Designing a minibinder against spore protease YyaC

The target is the spore protease YyaC from Saccharibacillus, or possibly one domain of it. The site combines largely nonpolar strands with neighboring loops, and the starting binder has 85 residues and four helices.

Target sequence: MSISESVWARTDGGRREDRFAGIGPLFAELADRHRPEELLFLCIGTDRSSGDAFGPLVGTRLRAAGFPHVVGTLEEPCDATNLGTIAASLPPELTVVAVDACLGKPGSVGTFLALRGPLVPAASMKGSFAPVGAYSIAAVVNMNGPKPYQTLQTSSLRLVLDMADRAAAAAEAAFGLGPGDVVRRSEDVHERS

Starting binder: SDSAYAYFTEIPGGFLPPPDHVKKMVKEFSTEDLKLAIEELKENIEELKEFLKEADEEDAELIKLGIKFAKKYLEIVKKELEKRQ

Predicted starting complex, target first:
């Protein structure tokens, strides 16, 4: 089954410079332009909701993989209660990659939206506009409806875990990181030769 | 309620880029894609309005936010299309 793509998600043969055809191309650009220590992953969400756990799941894995600047993990989440304070204190010299879950059209569920540009967290809309991130990744974990909080909370945990694994694995592959282990690196060198 | 910022409208693609960034994005759209984006935004706004009729107070606030942003995006796309005509 192919996923119907809205005009907003299409790259039109690569002409939309602010959009990526997925998280792979986004991470390829980040790895081409930056070392891991120059990036900060801002992983937004909470494990009190299966859908909203996407960000913290990614963050927990990226920190374990050796990315030096990760904000938002299962143990120390970046959620609505602290996002404003955290965003205001981010080091200005780091390139921020915002990572969040979202709701979307049925055909988009299970896909990633990848943007060279910030996102606006919904909590900041009550006051001054406060965009976050030089790059943004959103996982579409469920579809829109009249009960968005319940829909987010009851999102398929299996889907969210799979999407978080795919997002983290893409970052790990692009930067040559992962659970740091000399034995693992030795095996990789042997197989490549 | 802690999940408020994780809710995105379908416009564009299910999360809320800043309106100024959307102005940059639409400049790269073809004229035909601008017309399609207008129709998609109109459909999304009407769908959200139907959801709003069924929503309780907390859900309604989030849906209204989605409508507010979708209307801003619609205005931006319409203005870009007008420049090309």
């Amino acid at each position: 089954m192919s996923i119907s793509e809205s005009v907003w998600a299409r790259t039109d043969g690569g002409r939309r410079e602010d959009r990526f055809a997925g998280i792979g191309p986004l991470f390829a650009e980040l790895a081409d332009r930056h070392r891991p220590e120059e990036l900060l992953f801002l992983c937004i969400g909470t494990d009190r909701s299966s859908g909203d756990a996407f960000g913290p799941l990614v963050g927990t894995r990226l920190r374990a993989a050796g990315f030096p600047h990760v904000v938002g993990t299962l143990e120390e989440p970046c959620d609505a209660t602290n996002l404003g304070t955290i965003a205001a204190s981010l080091p200005p010299e780091l390139t921020v990659v915002a990572v969040d879950a979202c709701l979307g059209k049925p055909g988009s569920v299970g896909t990633f939206l990848a943007l060279r540009g910030p996102l606006v967290p919904a909590a900041s809309m009550k006051g001054s506009f406060a965009p976050v991130g030089a790059y943004s990744i959103a996982a579409v974990v469920n579809m829109n409806g009249p009960k968005p909080y319940q829909t987010l909370q009851t999102s398929s945990l299996r889907l969210v875990l799979d999407m978080a694994d795919r997002a983290a694995a893409a970052a790990e592959a692009a930067f040559g990181l992962g659970p740091g282990d000399v034995v693992r690196r030795s095996e990789d060198v042997h197989e490549r030769s | 309620s802690d999940s408020a910022y994780a809710y995105f409208t379908e416009i564009p693609g299910g999360f809320l880029p800043p309106p100024d960034h959307v102005k940059k994005m639409v400049k790269e759209f073809s004229t035909e894609d601008l017309k399609l984006a207008i129709e998609e935004l109109k459909e999304n706004i009407e769908e959200l309005k139907e959801f709003l009729k069924e929503a309780d107070e907390e859900d309604a606030e989030l849906i209204k936010l989605g409508i507010k942003f979708a209307k801003k995006y619609l205005e931006i796309v319409k203005k870009e299309l007008e420049k090309r005509q």

All structures and binding effects here are computed rather than measured, and may be mistaken. Each variant is built on the reference, the best design so far, and compared with it. Residues belong to the binder unless marked as the target's.

1. Q: Loop residue F15 rests on target L113, L115 and A138, and E54 in helix 3 on target P146. Would you keep the F15M/E54P variant or drop it?

A: Either way; predicted binding hardly shifts, and the reference stays. Both new residues retain those contacts, and M15 adds target L119. Another nonpolar side chain seems acceptable at 15.

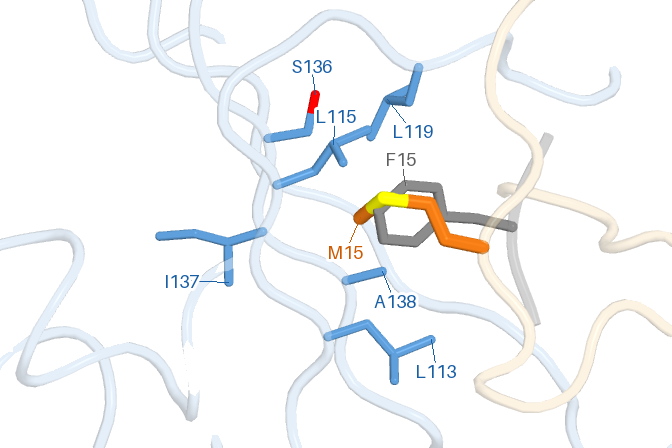
F15M beside target L113, L115, L119 and A138, with the old side chain gray, the new one orange and target residues blue. In every panel, a dashed line is a polar contact in that particular model; the text follows the consensus of the predictions, so the two can differ.

2. Q: Loop residue F29 grazes target W8, and I63 in helix 4 meets target P146 and P148. Where does F29M/I63Y land relative to the reference?

A: Below it, by prediction. M29 settles against target W8, and Y63 adds a hydrogen bond to the target G145 backbone. However, the binder shifts and H21 loses several contacts, which may outweigh those gains.

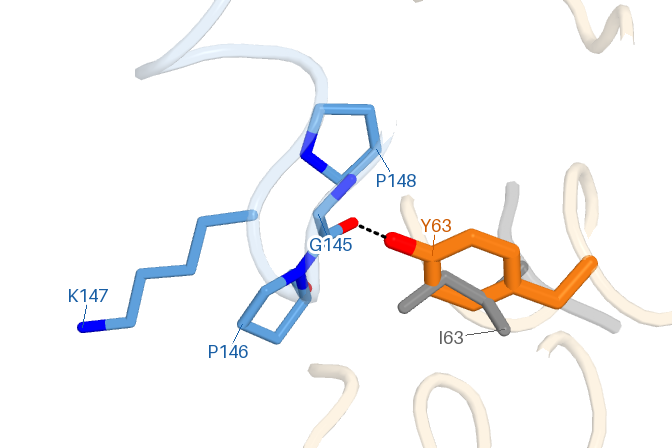
I63Y beside target G145, P146, K147 and P148.

3. Q: A4 in helix 1 has no steady partner; in helix 3, D33 forms a salt bridge with target R10 and F51 covers target N144 to P146. Judge A4L/D33L/F51W: does predicted binding drop?

A: Yes, it drops. L4 only brushes target L115, W51 covers the same loop, and L33 cannot form the salt bridge. The added bulk apparently fails to repay the lost charge pair.

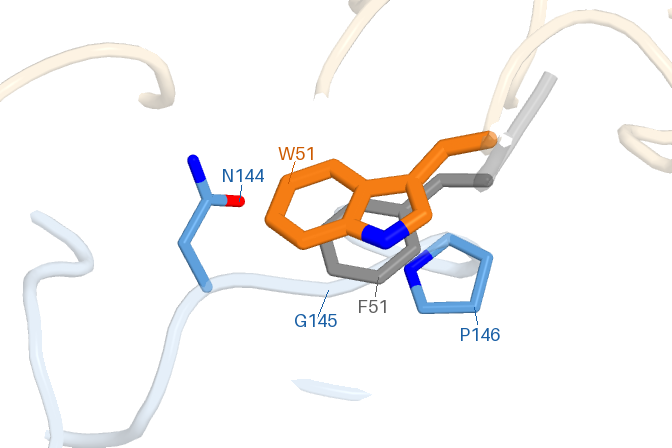
F51W beside target N144, G145 and P146.

4. Q: In the loop after helix 1, E10 touches target G104, while P12 and G13 lack steady contacts. Is E10Q/P12M/G13L predicted to bind more tightly than the reference?

A: Yes, more tightly, and it becomes the reference. Q10 hydrogen-bonds to target S108, and M12 lies against target C102 and L113. L13 contacts target L103, N144 and P148, its backbone hydrogen-bonding to the first two. Covering nonpolar surface probably helps, though the mutations' effects cannot be separated.

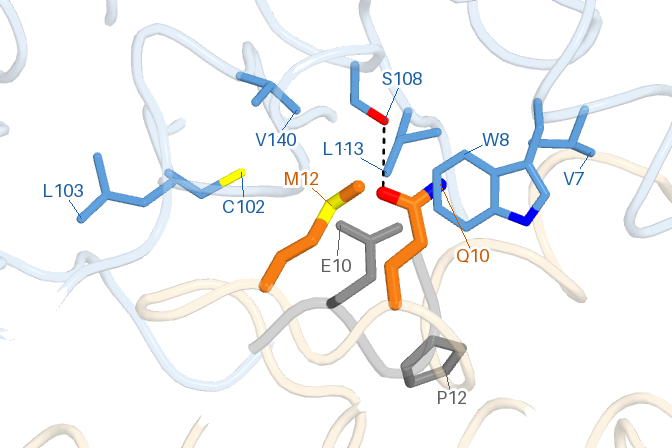
P12M and E10Q near target C102, S108 and L113, with the old binder laid onto the new pose.

5. Q: M12 lies against target C102 and L113, and N44 in helix 3 hydrogen-bonds to target K105. In your opinion, does M12E/N44H push predicted affinity up or down?

A: Down. E12 keeps only target L113, and H44 has no steady contact. A charge on nonpolar surface and a lost hydrogen bond are both plausible costs.

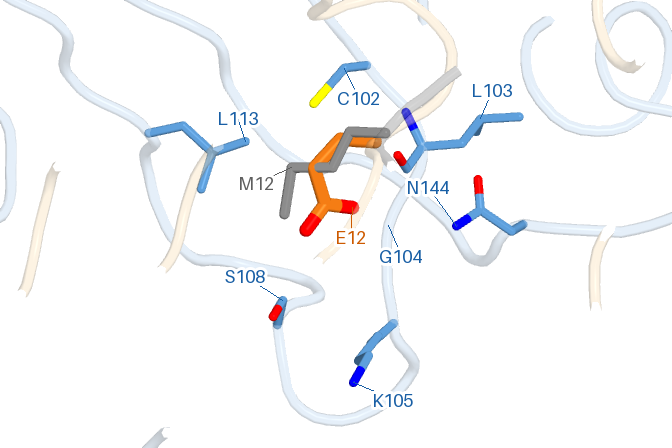
M12E near target C102, L103 and L113.

6. Q: Loop residue L16 pairs backbones with target V120, E47 in helix 3 forms a salt bridge with target K105, and F51 covers target N144 to P146. Would you keep L16F/E47P/F51L or drop it?

A: Drop it; predicted binding suffers greatly. The binder cannot be placed reliably, so contacts offer no explanation. Proline may disrupt helix 3 as well as removing the charge.

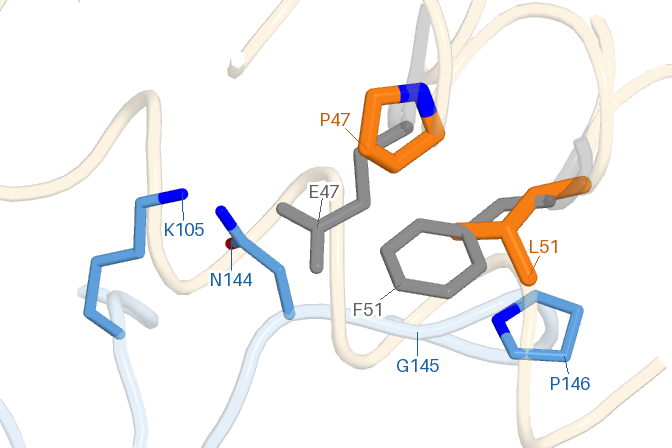
F51L and E47P near target K105 and N144 to P146, with the variant laid onto the reference's pose.

7. Q: Loop residue P18 sits against target P118 and P131, and E58 in helix 4 skims target Y149. Where does P18D/E58R land relative to the reference?

A: Far below it in predicted binding, with no dependable bound arrangement. One guess is that aspartate suits the two target prolines poorly and makes the binder's loop less rigid.

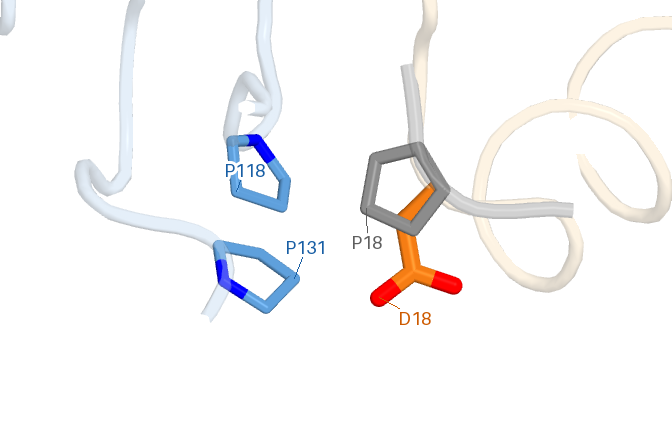
P18D near target P118 and P131, with the variant laid onto the reference's pose.

8. Q: Y7 in helix 1 touches target L115, F51 covers target N144 to P146, and L65 in helix 4 has no steady partner. Judge Y7P/F51Q/L65E: does predicted binding drop?

A: Yes, it drops. P7 meets target W8 and L113, Q51 keeps the loop contacts, and E65 reaches target F129. These contacts leave the decline unexplained; proline in a helix or the loss of aromatic rings may contribute.

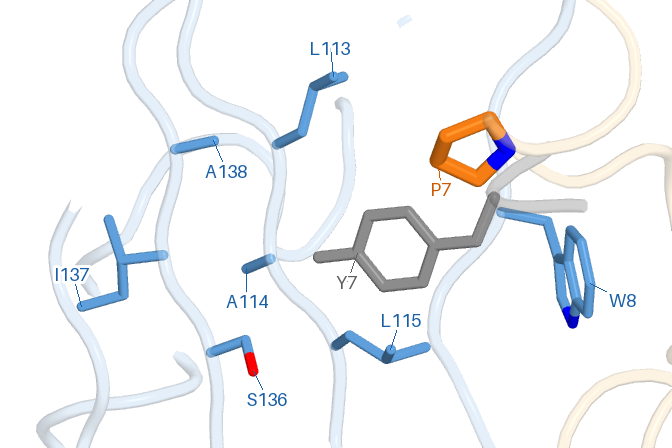
Y7P near target W8, L113 and L115.

9. Q: L13 contacts target L103, N144 and P148. In helix 4, E58 skims target Y149, while D59 touches target K147 and P148 and hydrogen-bonds to the target Y149 backbone. Is L13V/E58W/D59F predicted to bind more tightly than the reference?

A: No, far less tightly, and no reliable placement emerges. Valine may be too short at 13, and phenylalanine cannot supply a side-chain hydrogen bond at 59.

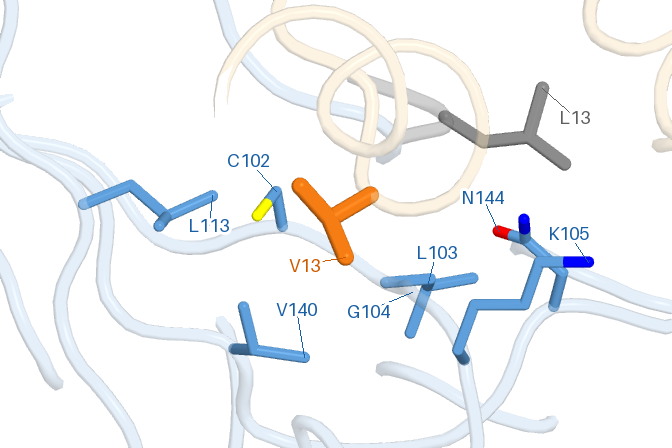
L13V near target L103 and N144, with the variant laid onto the reference's pose.

10. Q: S3 in helix 1 grazes target A21, G22 and A114, and Q10 hydrogen-bonds to target S108. Do you think S3A/Q10M pushes predicted affinity up or down?

A: Up, by a large margin, making this the reference. A3 touches target V7, while M10 nestles against target S108, L113 and V140 and pairs backbones with target K105. The binder shifts, bringing D2 and Y5 onto target T11. Methionine probably suits this mostly nonpolar patch, though A3 may share the credit.

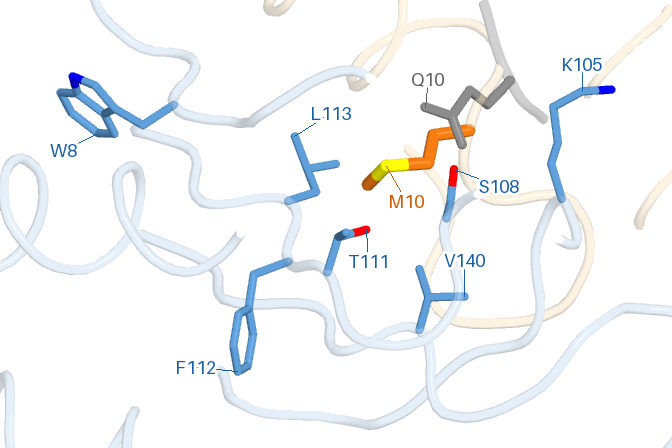
Q10M among target K105, S108, L113 and V140.

11. Q: E58 now rests on target Y149, and D59 still engages target K147 to Y149. Would you keep E58V/D59E or drop it?

A: Drop it; predicted binding suffers badly. Local contacts do not show why: they persist, and E59 adds a hydrogen bond to the target Q150 backbone. The cost may come from a shift that breaks contacts at D2, A3 and Y5.

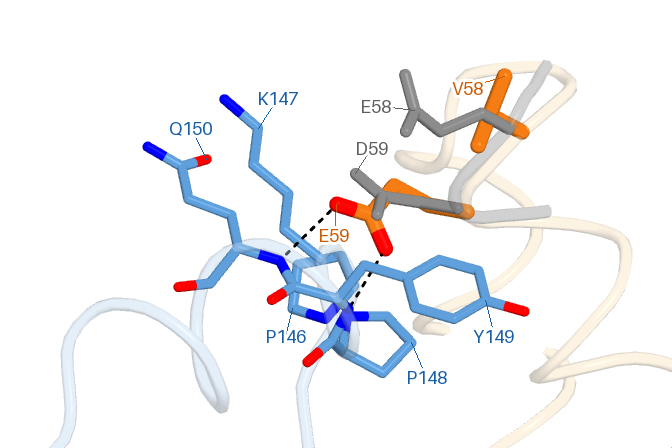
D59E and E58V beside target K147, P148, Y149 and Q150.

12. Q: L13 contacts target L103, N144 and P148, and F15 now fills a pocket including target V99, D100, L119 and I137. Where does L13F/F15K land relative to the reference?

A: Far below it, as modelled. F13 loses the backbone pairing with target L103. K15 forms a salt bridge with target D100 but gives up most pocket contacts, suggesting that a charge pair cannot replace broad nonpolar packing here.

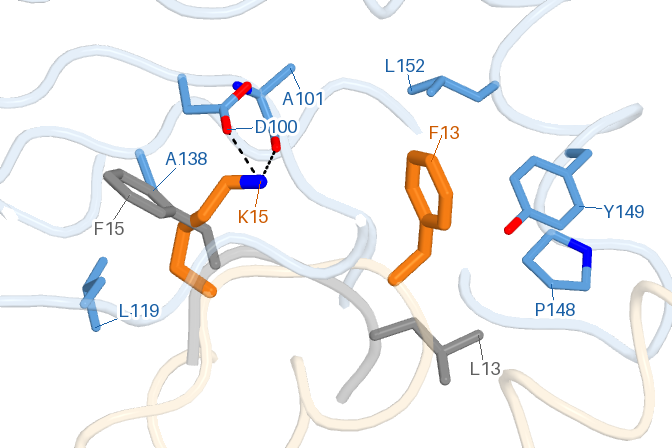
F15K and L13F near target D100, A101, L119 and P148.

13. Q: F29 touches target S4, and L62 in helix 4 fits against target M125, P148 and Y149. Judge F29D/L62I: does predicted binding drop?

A: Yes, steeply. D29 has no steady partner, and I62 only brushes target P148. Isoleucine's branching near the backbone may fit poorly, and losing the ring at 29 could also matter.

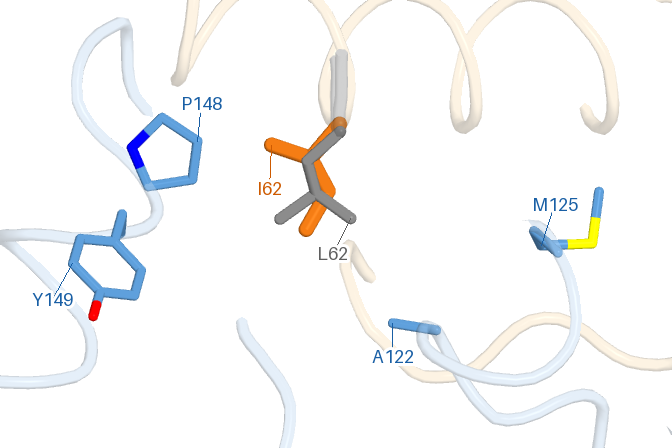
L62I near target M125, P148 and Y149.

14. Q: Loop residue I11 lies on target C102 and L113, and F51 covers target N144 to P146. Is I11L/F51H predicted to bind more tightly than the reference?

A: No, much less tightly. L11 merely grazes target L103 and N144, and H51 loses target N144. Shape at 11 and a large nonpolar ring at 51 may both count.

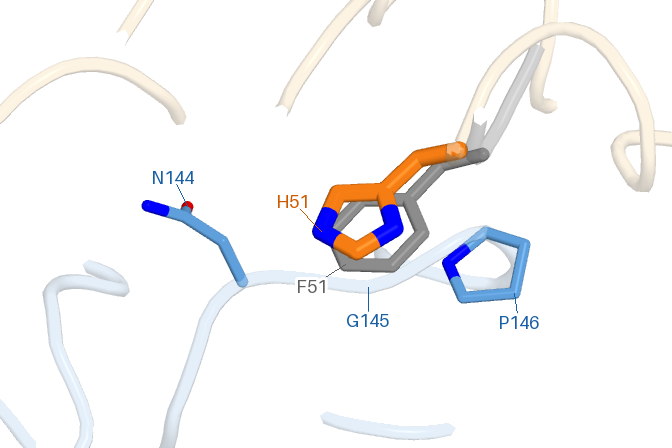
F51H beside target N144, G145 and P146.

15. Q: D2 in helix 1 forms a salt bridge with target R10 and hydrogen-bonds to target T11. M10 and I11 together cover target C102, S108, L113 and V140. Would you say D2S/M10Q/I11S pushes predicted affinity up or down?

A: Down. S2 has no steady contact, Q10 hydrogen-bonds to target S108, and S11 to the target L103 backbone. These bonds apparently do not compensate for the lost packing and salt bridge.

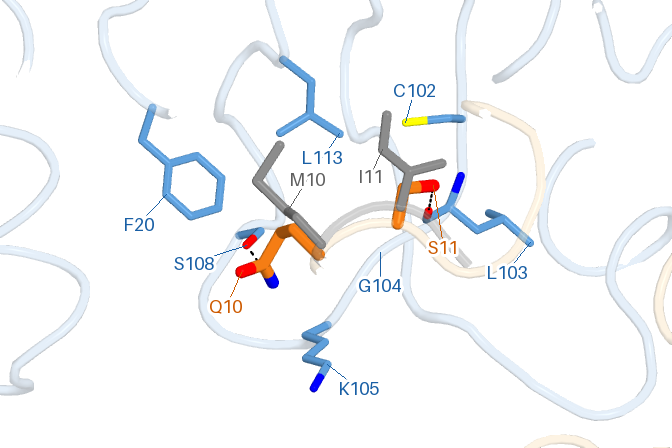
M10Q and I11S near target C102, L103, S108 and L113.

The best design is variant 10, which carries S3A/E10M/P12M/G13L relative to the start. It is predicted to bind far better, and its interface is modelled with confidence.

Final binder: SDAAYAYFTMIMLGFLPPPDHVKKMVKEFSTEDLKLAIEELKENIEELKEFLKEADEEDAELIKLGIKFAKKYLEIVKKELEKRQ

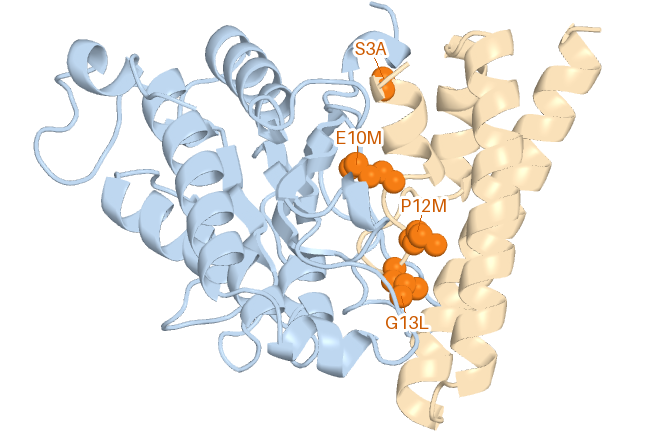
The final complex, with the target pale blue, the binder pale orange and side chains that differ from the start as orange spheres.

The predictions favor a nonpolar binder loop at the heart of the interface: M10 and I11 on the target strands, M12 and L13 along target L103 to K105, F15 in its pocket and P18 against the target prolines. Backbone hydrogen bonds to target L103, K105 and V120 secure this loop. Around it, they favor aromatic F51, aliphatic L62 and I63, and short, acidic D59 against target N144 to Y149. Charged or polar partners suit the target's basic residues: D2 for target R10, and E40 and N44 for target K105.

Because mutations always come in groups, these preferences are inferences. The predictions argue against charges at 12, 15 and 18, prolines at helical positions 7 and 47, and replacing F51. Even conservative mutations deserve caution, since I11L, D59E and L62I each appear in a variant with much weaker predicted binding.